# An antibody Fv against an anti-sigma factor antagonist

A lone loop glycine sits among helical residues at this site on an anti-sigma factor antagonist from Bacillales. Every structure and outcome here is computed, and none comes from measurement.

Target: MNIQVEEIGGVTIIPLEGRLDGNNAGVAEGVFLGLFAEGKGTFVFDFSELQYISSAGLRVVLVAAKKLRASKGRMICANLAEQVYDVFEMSGFTSILEIAGTKEEALAKLQAGA

Starting Fv: VH: QVQLQESGPGLVKPSETLSLTCTVSGFSVSYYGLHWVRQAPGKGLEWLGVIVYGGETYYNTPFTSRLTISVDTSKNQFSLKLSSVTAADTAVYYCARFYSRYLDHWGQGTLVTVSS VL: EIVLTQSPDFQSVTPKEKVTITCRASQSVSSYLHWYQQKPDQSPKLLIKHASTLMSGIPSRFSGSGSGTDFTLTINSLEAEDAATYYCQQTVSVLFTFGQGTKLEIK

Here is the predicted structure of the unmutated complex.
């Protein structure tokens, strides 16, 4: 899994690419948990290069959401392709996750709240 | 044709558990965010909680110790249990589906009265 | 928790007047703000989704505007049948919240 974490204005950006499935969900989860343990509390998950997400991938996103809620942190999922968005909707994740159309919109919302 | 319908006892005794079922048609309860909302007589609307994929639930803060939302896929139903009820839990209870970023379908509501 | 504060709580209005109800969010809800109408002994009825999209079958005298934290429901020429309680709701993420309501009565 190739994850090039970015920091912009106090917001931690985790870009996801290709497929998020049982083969790489553990790597993605580990990256998030490591950053969370460092005290990062404001995240954008950037889906701009992600074409596929499995139930294992959905669980990684859910783990992040639950931990950030418990610590009063925040996350926004950005740039979801239509087929990924449809999986989120069918899973009910659109009820529980903040979703933005673009990374730029997500950053603006998170930085305005700071 | 998407429909939701609440059912359950209209009267519950204090300290007991309020139990309601939402029967759905036109979609499977395996999908979407499935919500409960209530309204006490003469009061505003209060969001209670949601159940999503994998049985994951999120509850409004005052209810985290008393509320359980669950799904029965074999009957195409989801349910609400609220333990240790008092008169303050007297309300009309609604079930609803979340689709396209809003609660797009609601049940008709059912009044539950908590009284000895 | 995102708190939604409506203004006013109550308004007595004359038919054909323009009525404006506001909803202020404690943090940005983007456009995921919805308006409901509730008449006595009825379920809430969705009027406007996503801040400004009028639901099918709702009279064009209703309109919504705003994004982020400041939202407005407008009734351009009030009809007697519009006497009801109006609620805003946000669905940007859980926890979902409703405004406290605005009751409109006819003079």
């Amino acid at each position: 899994m190739n994850i090039q974490v970015e920091e912009i204005g106090g917001v931690t950006i985790i870009p996801l690419e290709g497929r998020l499935d049982g083969n790489n969900a553990g790597v993605a989860e580990g990256v998030f948990l490591g950053l969370f343990a460092e005290g990062k509390g404001t995240f954008v998950f950037d889906f701009s290069e992600l074409q596929y997400i499995s139930s294992a991938g959905l669980r990684v996103v859910l783990v992040a959401a639950k931990k950030l809620r418990a610590s009063k942190g925040r996350m926004i999922c950005a740039n979801l392709a239509e087929q990924v968005y449809d999986v989120f909707e069918m899973s009910g994740f659109t009820s529980i996750l903040e979703i933005a159309g673009t990374k730029e919109e997500a950053l603006a919302k998170l930085q305005a709240g700071a | 044709q998407v429909q939701l319908q609440e059912s359950g006892p209209g009267l519950v005794k204090p300290s007991e558990t309020l139990s309601l079922t939402c029967t759905v048609s036109g979609f499977s309860v395996s999908y979407y965010g499935l919500h409960w909302v209530r309204q006490a007589p003469g009061k505003g609307l209060e969001w209670l909680g949601v159940i999503v994929y994998g049985g994951e639930t999120y509850y409004n803060t005052p209810f985290t110790s008393r509320l359980t939302i669950s799904v029965d896929t074999s009957k195409n139903q989801f349910s609400l249990k609220l333990s240790s009820v008092t008169a303050a839990d007297t309300a009309v209870y609604y079930c609803a589906r979340f689709y396209s970023r809003y609660l797009d379908h609601w049940g008709q509501g059912t009044l539950v009265t908590v009284s000895s | 928790e995102i708190v939604l504060t409506q203004s006013p709580d109550f308004q007595s209005v004359t038919p054909k007047e323009k009525v404006t109800i506001t909803c202020r969010a404690s943090q940005s809800v983007s456009s995921y703000l919805h308006w409901y109408q509730q008449k006595p002994d009825q379920s809430p009825k969705l009027l406007i989704k996503h801040a400004s999209t009028l639901m099918s079958g709702i009279p064009s005298r209703f309109s919504g505007s705003g994004s982020g934290t400041d939202f407005t429901l407008t009734i351009n020429s009030l009809e007697a049948e519009d006497a009801a309680t109006y609620y805003c709701q946000q669905t940007v993420s859980v926890l979902f919240t409703f405004g406290q309501g605005t009751k409109l009565e006819i003079k």

Binder residues carry HC (heavy chain) or LC (light chain), and unprefixed residues, such as that glycine, G92, are the target's. Numbering is sequential along each chain, not by an antibody scheme. Each candidate is compared with the parent sequence, the best design so far.

## 1. HC G33A/Y53S/G54L

In CDR-H1, HC G33 grazes G92 and S95. In CDR-H2, HC Y53 rests against S55 and S91, while HC G54 has no steady partner. What does HC G33A/Y53S/G54L do?

Result: Computed binding is about level, so the parent sequence stays. HC A33 meets G92, HC S53 adds a hydrogen bond to the S91 backbone, and HC L54 reaches L58, R59 and L62. These contacts do not explain the flat outcome.

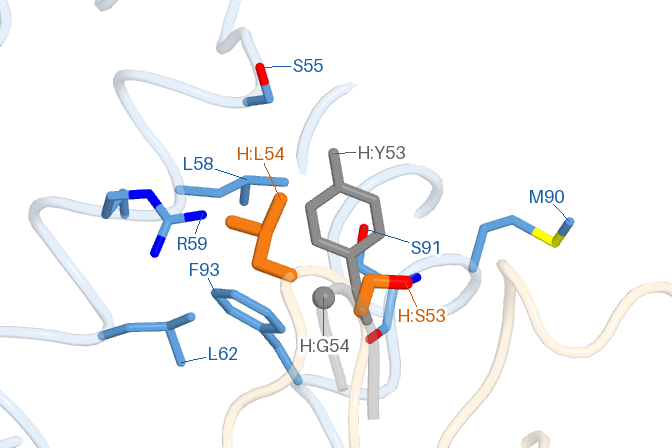
HC Y53S/G54L, with old side chains gray, new ones orange, and target residues including L58, L62 and S91 blue. Dashes in these pictures mark polar contacts in a single prediction; the text follows the consensus of the predictions, so the two can differ.

## 2. HC H35R/F98H

HC H35 hydrogen-bonds to S95, and HC F98 in CDR-H3 lies against T94 and S95. How does HC H35R/F98H fare?

Result: It ranks far worse, with no reliable placement on the target. A long, charged arginine beside a more polar ring may fit poorly around S95, though either swap could be responsible.

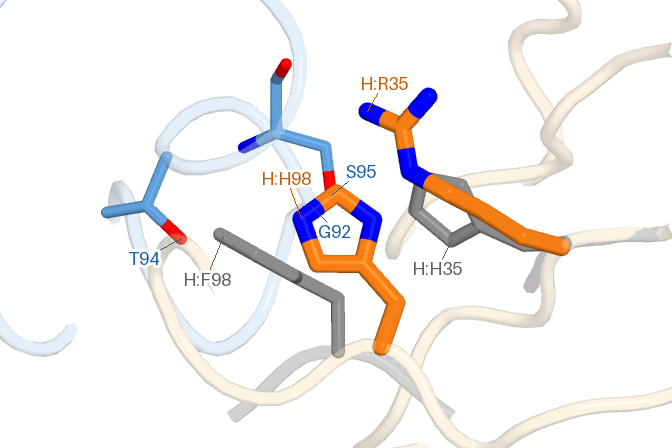
HC H35R/F98H overlaid on the parent's pose, near G92, T94 and S95.

## 3. HC Y53S/G54L

What happens with HC Y53S/G54L alone, replacing the tyrosine on S55 and S91 and the unengaged glycine?

Result: Computed binding goes up, and this becomes the parent sequence. HC S53 keeps the main-chain bond to S91 and adds another hydrogen bond, while HC L54 covers L58, R59 and L62, probably burying nonpolar surface. Comparison with candidate 1 suggests that HC G33A cancels the gain in this setting.

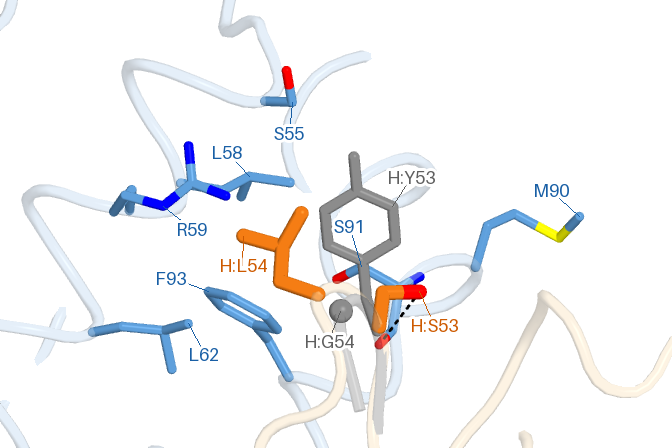
HC Y53S/G54L beside S55, L58, R59, L62 and S91.

## 4. HC G33A/F98E

HC G33 brushes G92 and S95, and HC F98 covers T94 and S95. Where does HC G33A/F98E rank?

Result: Far worse, and the modelled complex is uncertain. Burying a carboxylate in place of a ring is a plausible cause, though this pair cannot establish it.

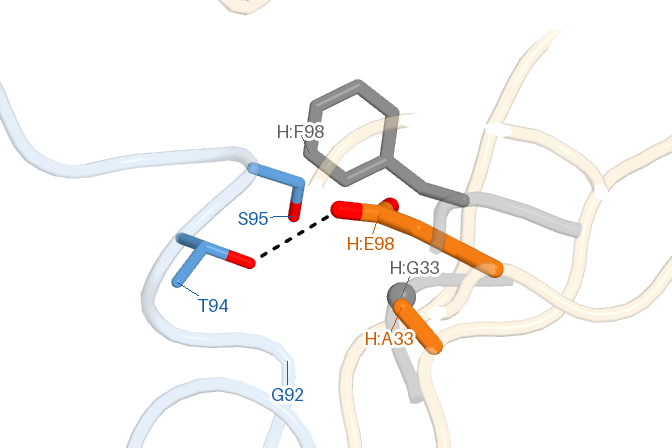
HC G33A/F98E with G92, T94 and S95.

## 5. HC F98E

What if HC F98E, at the contact with T94 and S95, is the only swap?

Result: A large predicted loss follows, with no dependable pose. This swap suffices without the alanine. Together with the histidine candidate, it suggests a need for nonpolar bulk here.

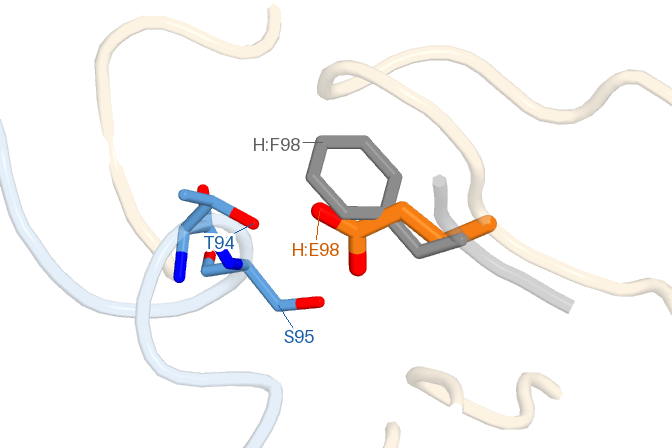
HC F98E superimposed on the parent's pose, by T94 and S95.

## 6. HC Y32W/R101S and LC F96S

HC Y32 touches M90 and bonds to its backbone, HC R101 meets T94, and LC F96 in CDR-L3 leans on S95. What comes of HC Y32W/R101S with LC F96S?

Result: Computed binding goes down sharply, leaving the arrangement unresolved. The serines may remove support from T94 and S95, or tryptophan may crowd M90.

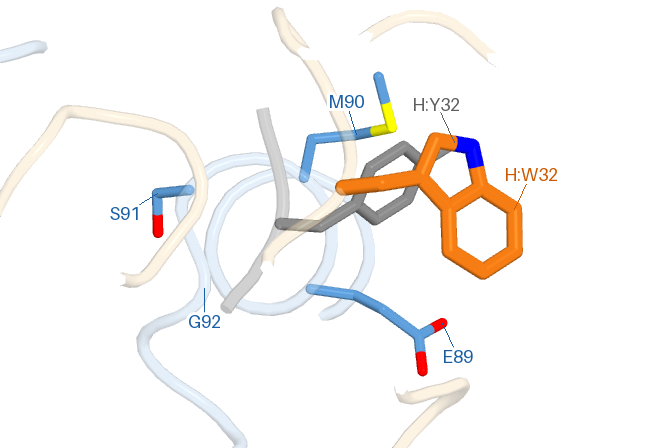
HC Y32W laid onto the parent's pose, near E89, M90 and S91.

## 7. HC L54E/Y99N and LC F96R

HC L54 contacts L58, R59 and L62, HC Y99 contacts E89, and LC F96 contacts S95. How does HC L54E/Y99N with LC F96R compare?

Result: The candidate ranks far worse and cannot be placed with confidence. Two hydrophobic contacts become charged, which probably makes them costly to bury, but no swap is isolated.

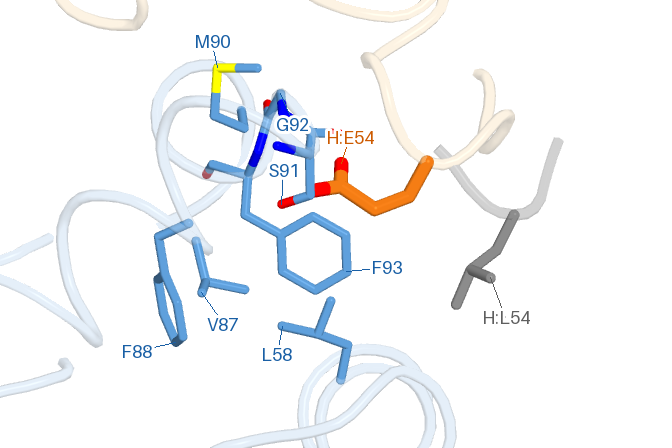
HC L54E overlaid on the parent's pose, with L58, S91 and F93.

## 8. HC S53R/L54K

HC S53 hydrogen-bonds to S91, and HC L54 lies across L58, R59 and L62. What does the basic pair HC S53R/L54K bring?

Result: The predicted loss is large, and no trustworthy pose emerges. Two long, positive side chains may be repelled by R59 and suit the neighbouring leucines poorly.

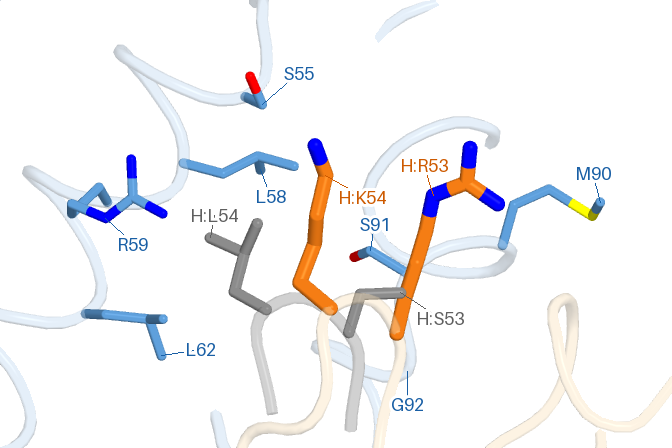
HC S53R/L54K set on the parent's pose, beside L58, R59, L62 and S91.

## 9. LC F96T

The ring of LC F96 rests on S95. What follows from LC F96T?

Result: Computed binding goes down steeply, and the docking is uncertain. Threonine, like serine and arginine earlier, lacks the ring, which may both cover S95 and brace the junction of the antibody chains.

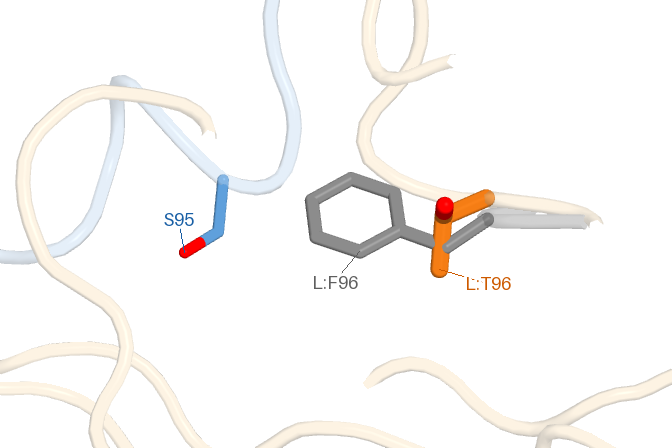
LC F96T superimposed on the parent's pose, next to S95.

## 10. HC Y31I/G33A/V52L

HC Y31 touches M90, HC G33 skims G92 and S95, and HC V52 sits against G92, F93 and I96. How does HC Y31I/G33A/V52L do?

Result: It ranks better, and all three swaps carry forward. HC I31 and HC L52 keep their predecessors' partners, and the backbone bond to M90 moves from HC Y32 to HC A33. HC L54 gains F93 and HC Y99 hydrogen-bonds to D86, while HC H35 loses its bond to S95 and HC S53 its extra bond to S91. The loops seem to settle differently, with no single swap earning the credit.

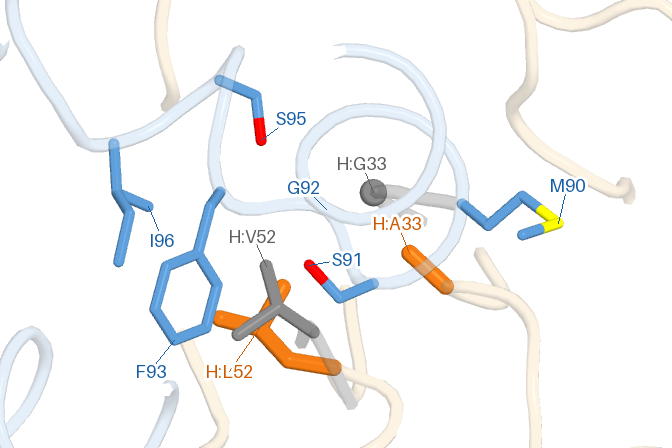
HC G33A/V52L among M90, G92, F93 and I96.

## 11. HC L54Q/E56G and LC S93V

HC L54 touches L58, R59, L62 and F93, HC E56 forms a salt bridge with K66, and LC S93 grazes S95. What is the effect of HC L54Q/E56G with LC S93V?

Result: A large predicted loss, without a credible pose. Giving up both hydrophobic cover and a charge pair is a likely reason.

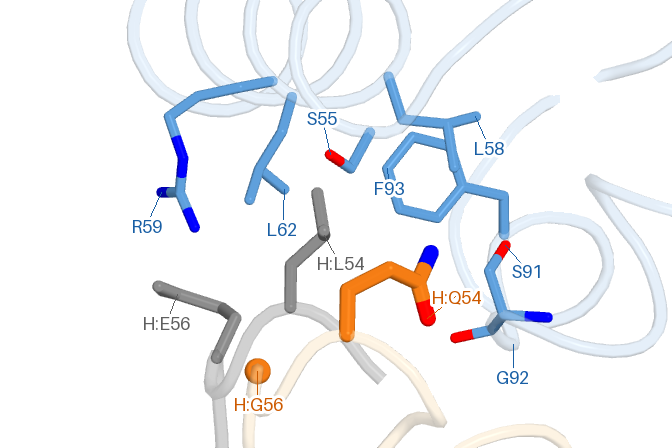
HC L54Q/E56G laid onto the parent's pose, near L58, R59, L62 and F93.

## 12. HC L52E/E56L and LC S93T

HC L52 nestles against G92, F93 and I96, HC E56 pairs with K66, and LC S93 hardly reaches S95. Where does HC L52E/E56L with LC S93T land?

Result: It ranks far worse, and its geometry is unreliable. The chemistry looks mismatched, with an acid facing nonpolar residues and a leucine facing lysine.

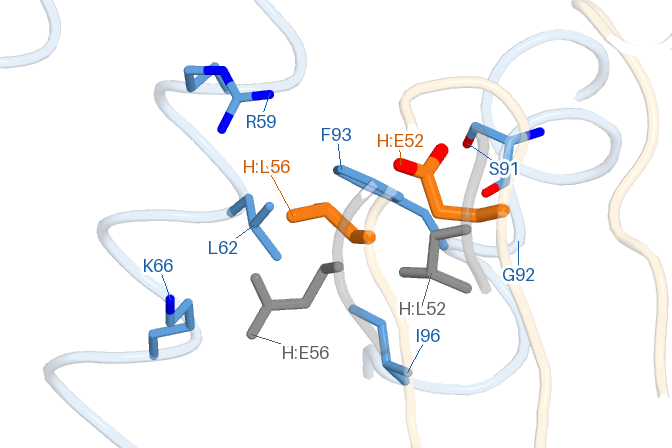
HC L52E/E56L overlaid on the parent's pose, with K66, G92, F93 and I96.

## 13. HC L54D/Y58K/Y99S

HC L54 covers the patch around L58, HC Y58 meets I96, and HC Y99 contacts D86, E89 and M90. What about HC L54D/Y58K/Y99S?

Result: Computed binding goes far down, with no well-defined complex. Three packing side chains become charged or small, so the cost may be shared.

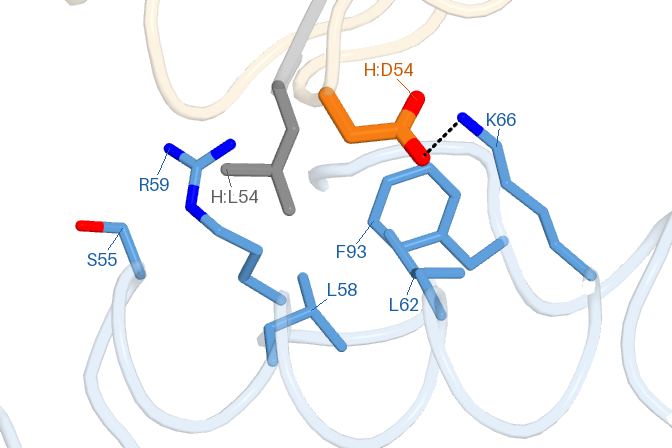
HC L54D beside L58, R59, L62 and F93.

## 14. LC S93N

LC S93 makes only glancing contact with S95. Does LC S93N change anything?

Result: The ranking is essentially unchanged, and the swap is not kept. LC N93 only brushes T94 and S95, suggesting a peripheral position.

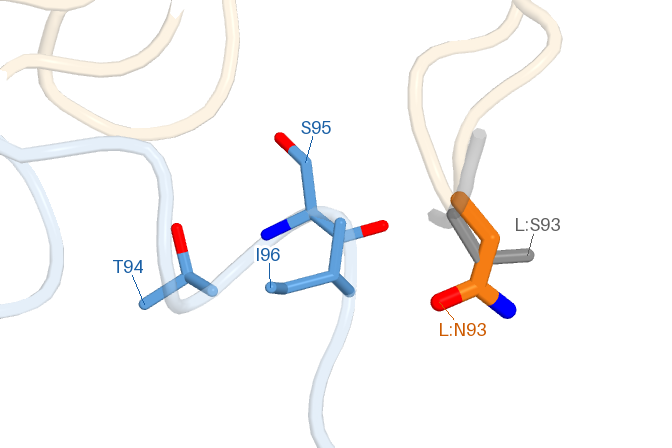
LC S93N near T94, S95 and I96.

## 15. HC Y99K

HC Y99 hydrogen-bonds to D86 and lies along D86, E89 and M90. How does HC Y99K fare beside these acids?

Result: It ranks worse. HC K99 finds no lasting contact, and HC R101 loses its bond to the T94 backbone. Opposite charge apparently cannot replace the ring's packing and hydrogen bond.

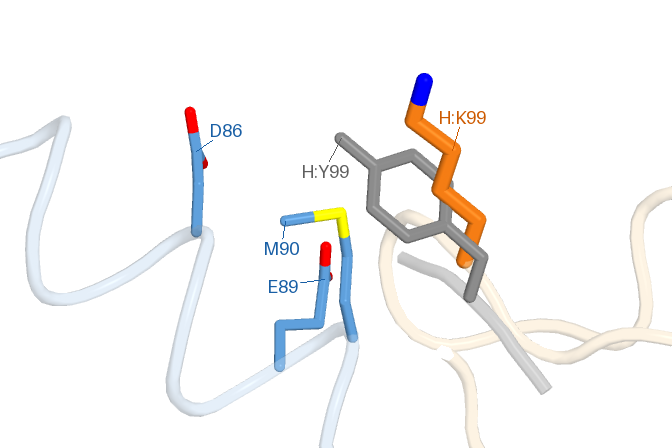
HC Y99K with D86, E89 and M90.

## 16. HC G55E

HC G55 in CDR-H2 has no stable contact with the target. What does HC G55E do?

Result: A predicted gain makes this the parent sequence. HC E55 has no steady partner either, but HC F98 gains G92, HC S100 rearranges and extends its hydrogen bonding with E89, and HC R101 loses bonds to Y85 and E89. The effect may be indirect, as local contacts do not explain it.

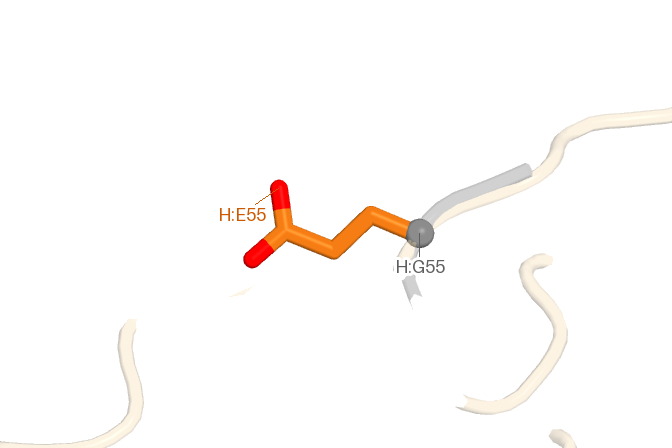
HC G55E, with no target residue near enough to draw.

## 17. HC A33T/S53W/S100F

HC A33, HC S53 and HC S100 make backbone bonds with M90, S91 and E89, respectively. How does the bulkier HC A33T/S53W/S100F compare?

Result: It ranks far worse. HC W53 adds contacts with L58 and M90, but HC T33 only skims M90 and S91, and HC F100 lacks serine's side-chain bond to E89. HC L54 also loses L62, HC F98 loses G92, and HC Y99 loses its bond to D86. The added bulk probably displaces the loops.

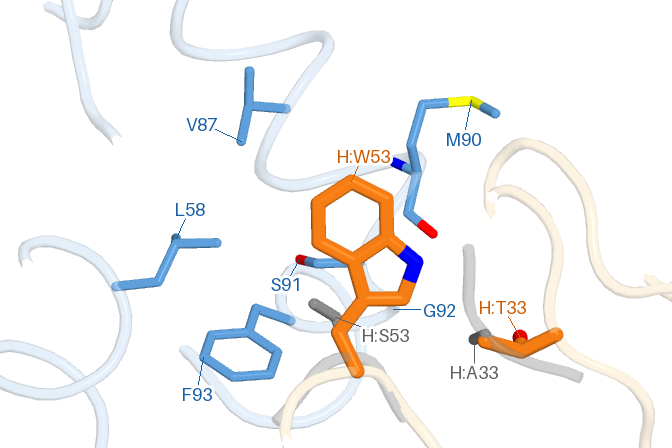
HC A33T/S53W among L58, M90, S91 and G92.

## What does this target want from a binder?

The best design is candidate 16, which carries HC Y31I/G33A/V52L/Y53S/G54L/G55E and ranks far better than the start.

Final Fv: VH: QVQLQESGPGLVKPSETLSLTCTVSGFSVSIYALHWVRQAPGKGLEWLGVILSLEETYYNTPFTSRLTISVDTSKNQFSLKLSSVTAADTAVYYCARFYSRYLDHWGQGTLVTVSS VL: EIVLTQSPDFQSVTPKEKVTITCRASQSVSSYLHWYQQKPDQSPKLLIKHASTLMSGIPSRFSGSGSGTDFTLTINSLEAEDAATYYCQQTVSVLFTFGQGTKLEIK

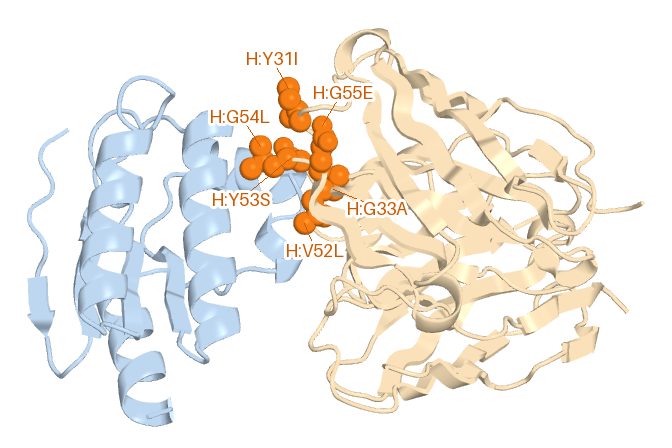
The whole final complex, with the target pale blue, the binder pale orange, and side chains that differ from the start as orange spheres.

The predictions favor small residues at HC 33, HC 53 and HC 100, whose backbones bond to M90, S91 and E89. Around them they favor nonpolar cover: HC I31 and HC Y32 on M90, HC L52 and HC Y58 on I96, and HC L54 across L58, L62 and F93. HC E56 pairs with K66, and HC R101 bonds to the T94 backbone. Support for these choices comes from combined swaps.

Single swaps favor keeping the rings of HC F98, HC Y99 and LC F96, although the last has no steady target contact in the final model. They also favor glutamate over glycine at HC 55. The predictions argue against trading those rings or the CDR-H2 leucines for polar or charged residues, and against crowding the backbone bonds with bulk.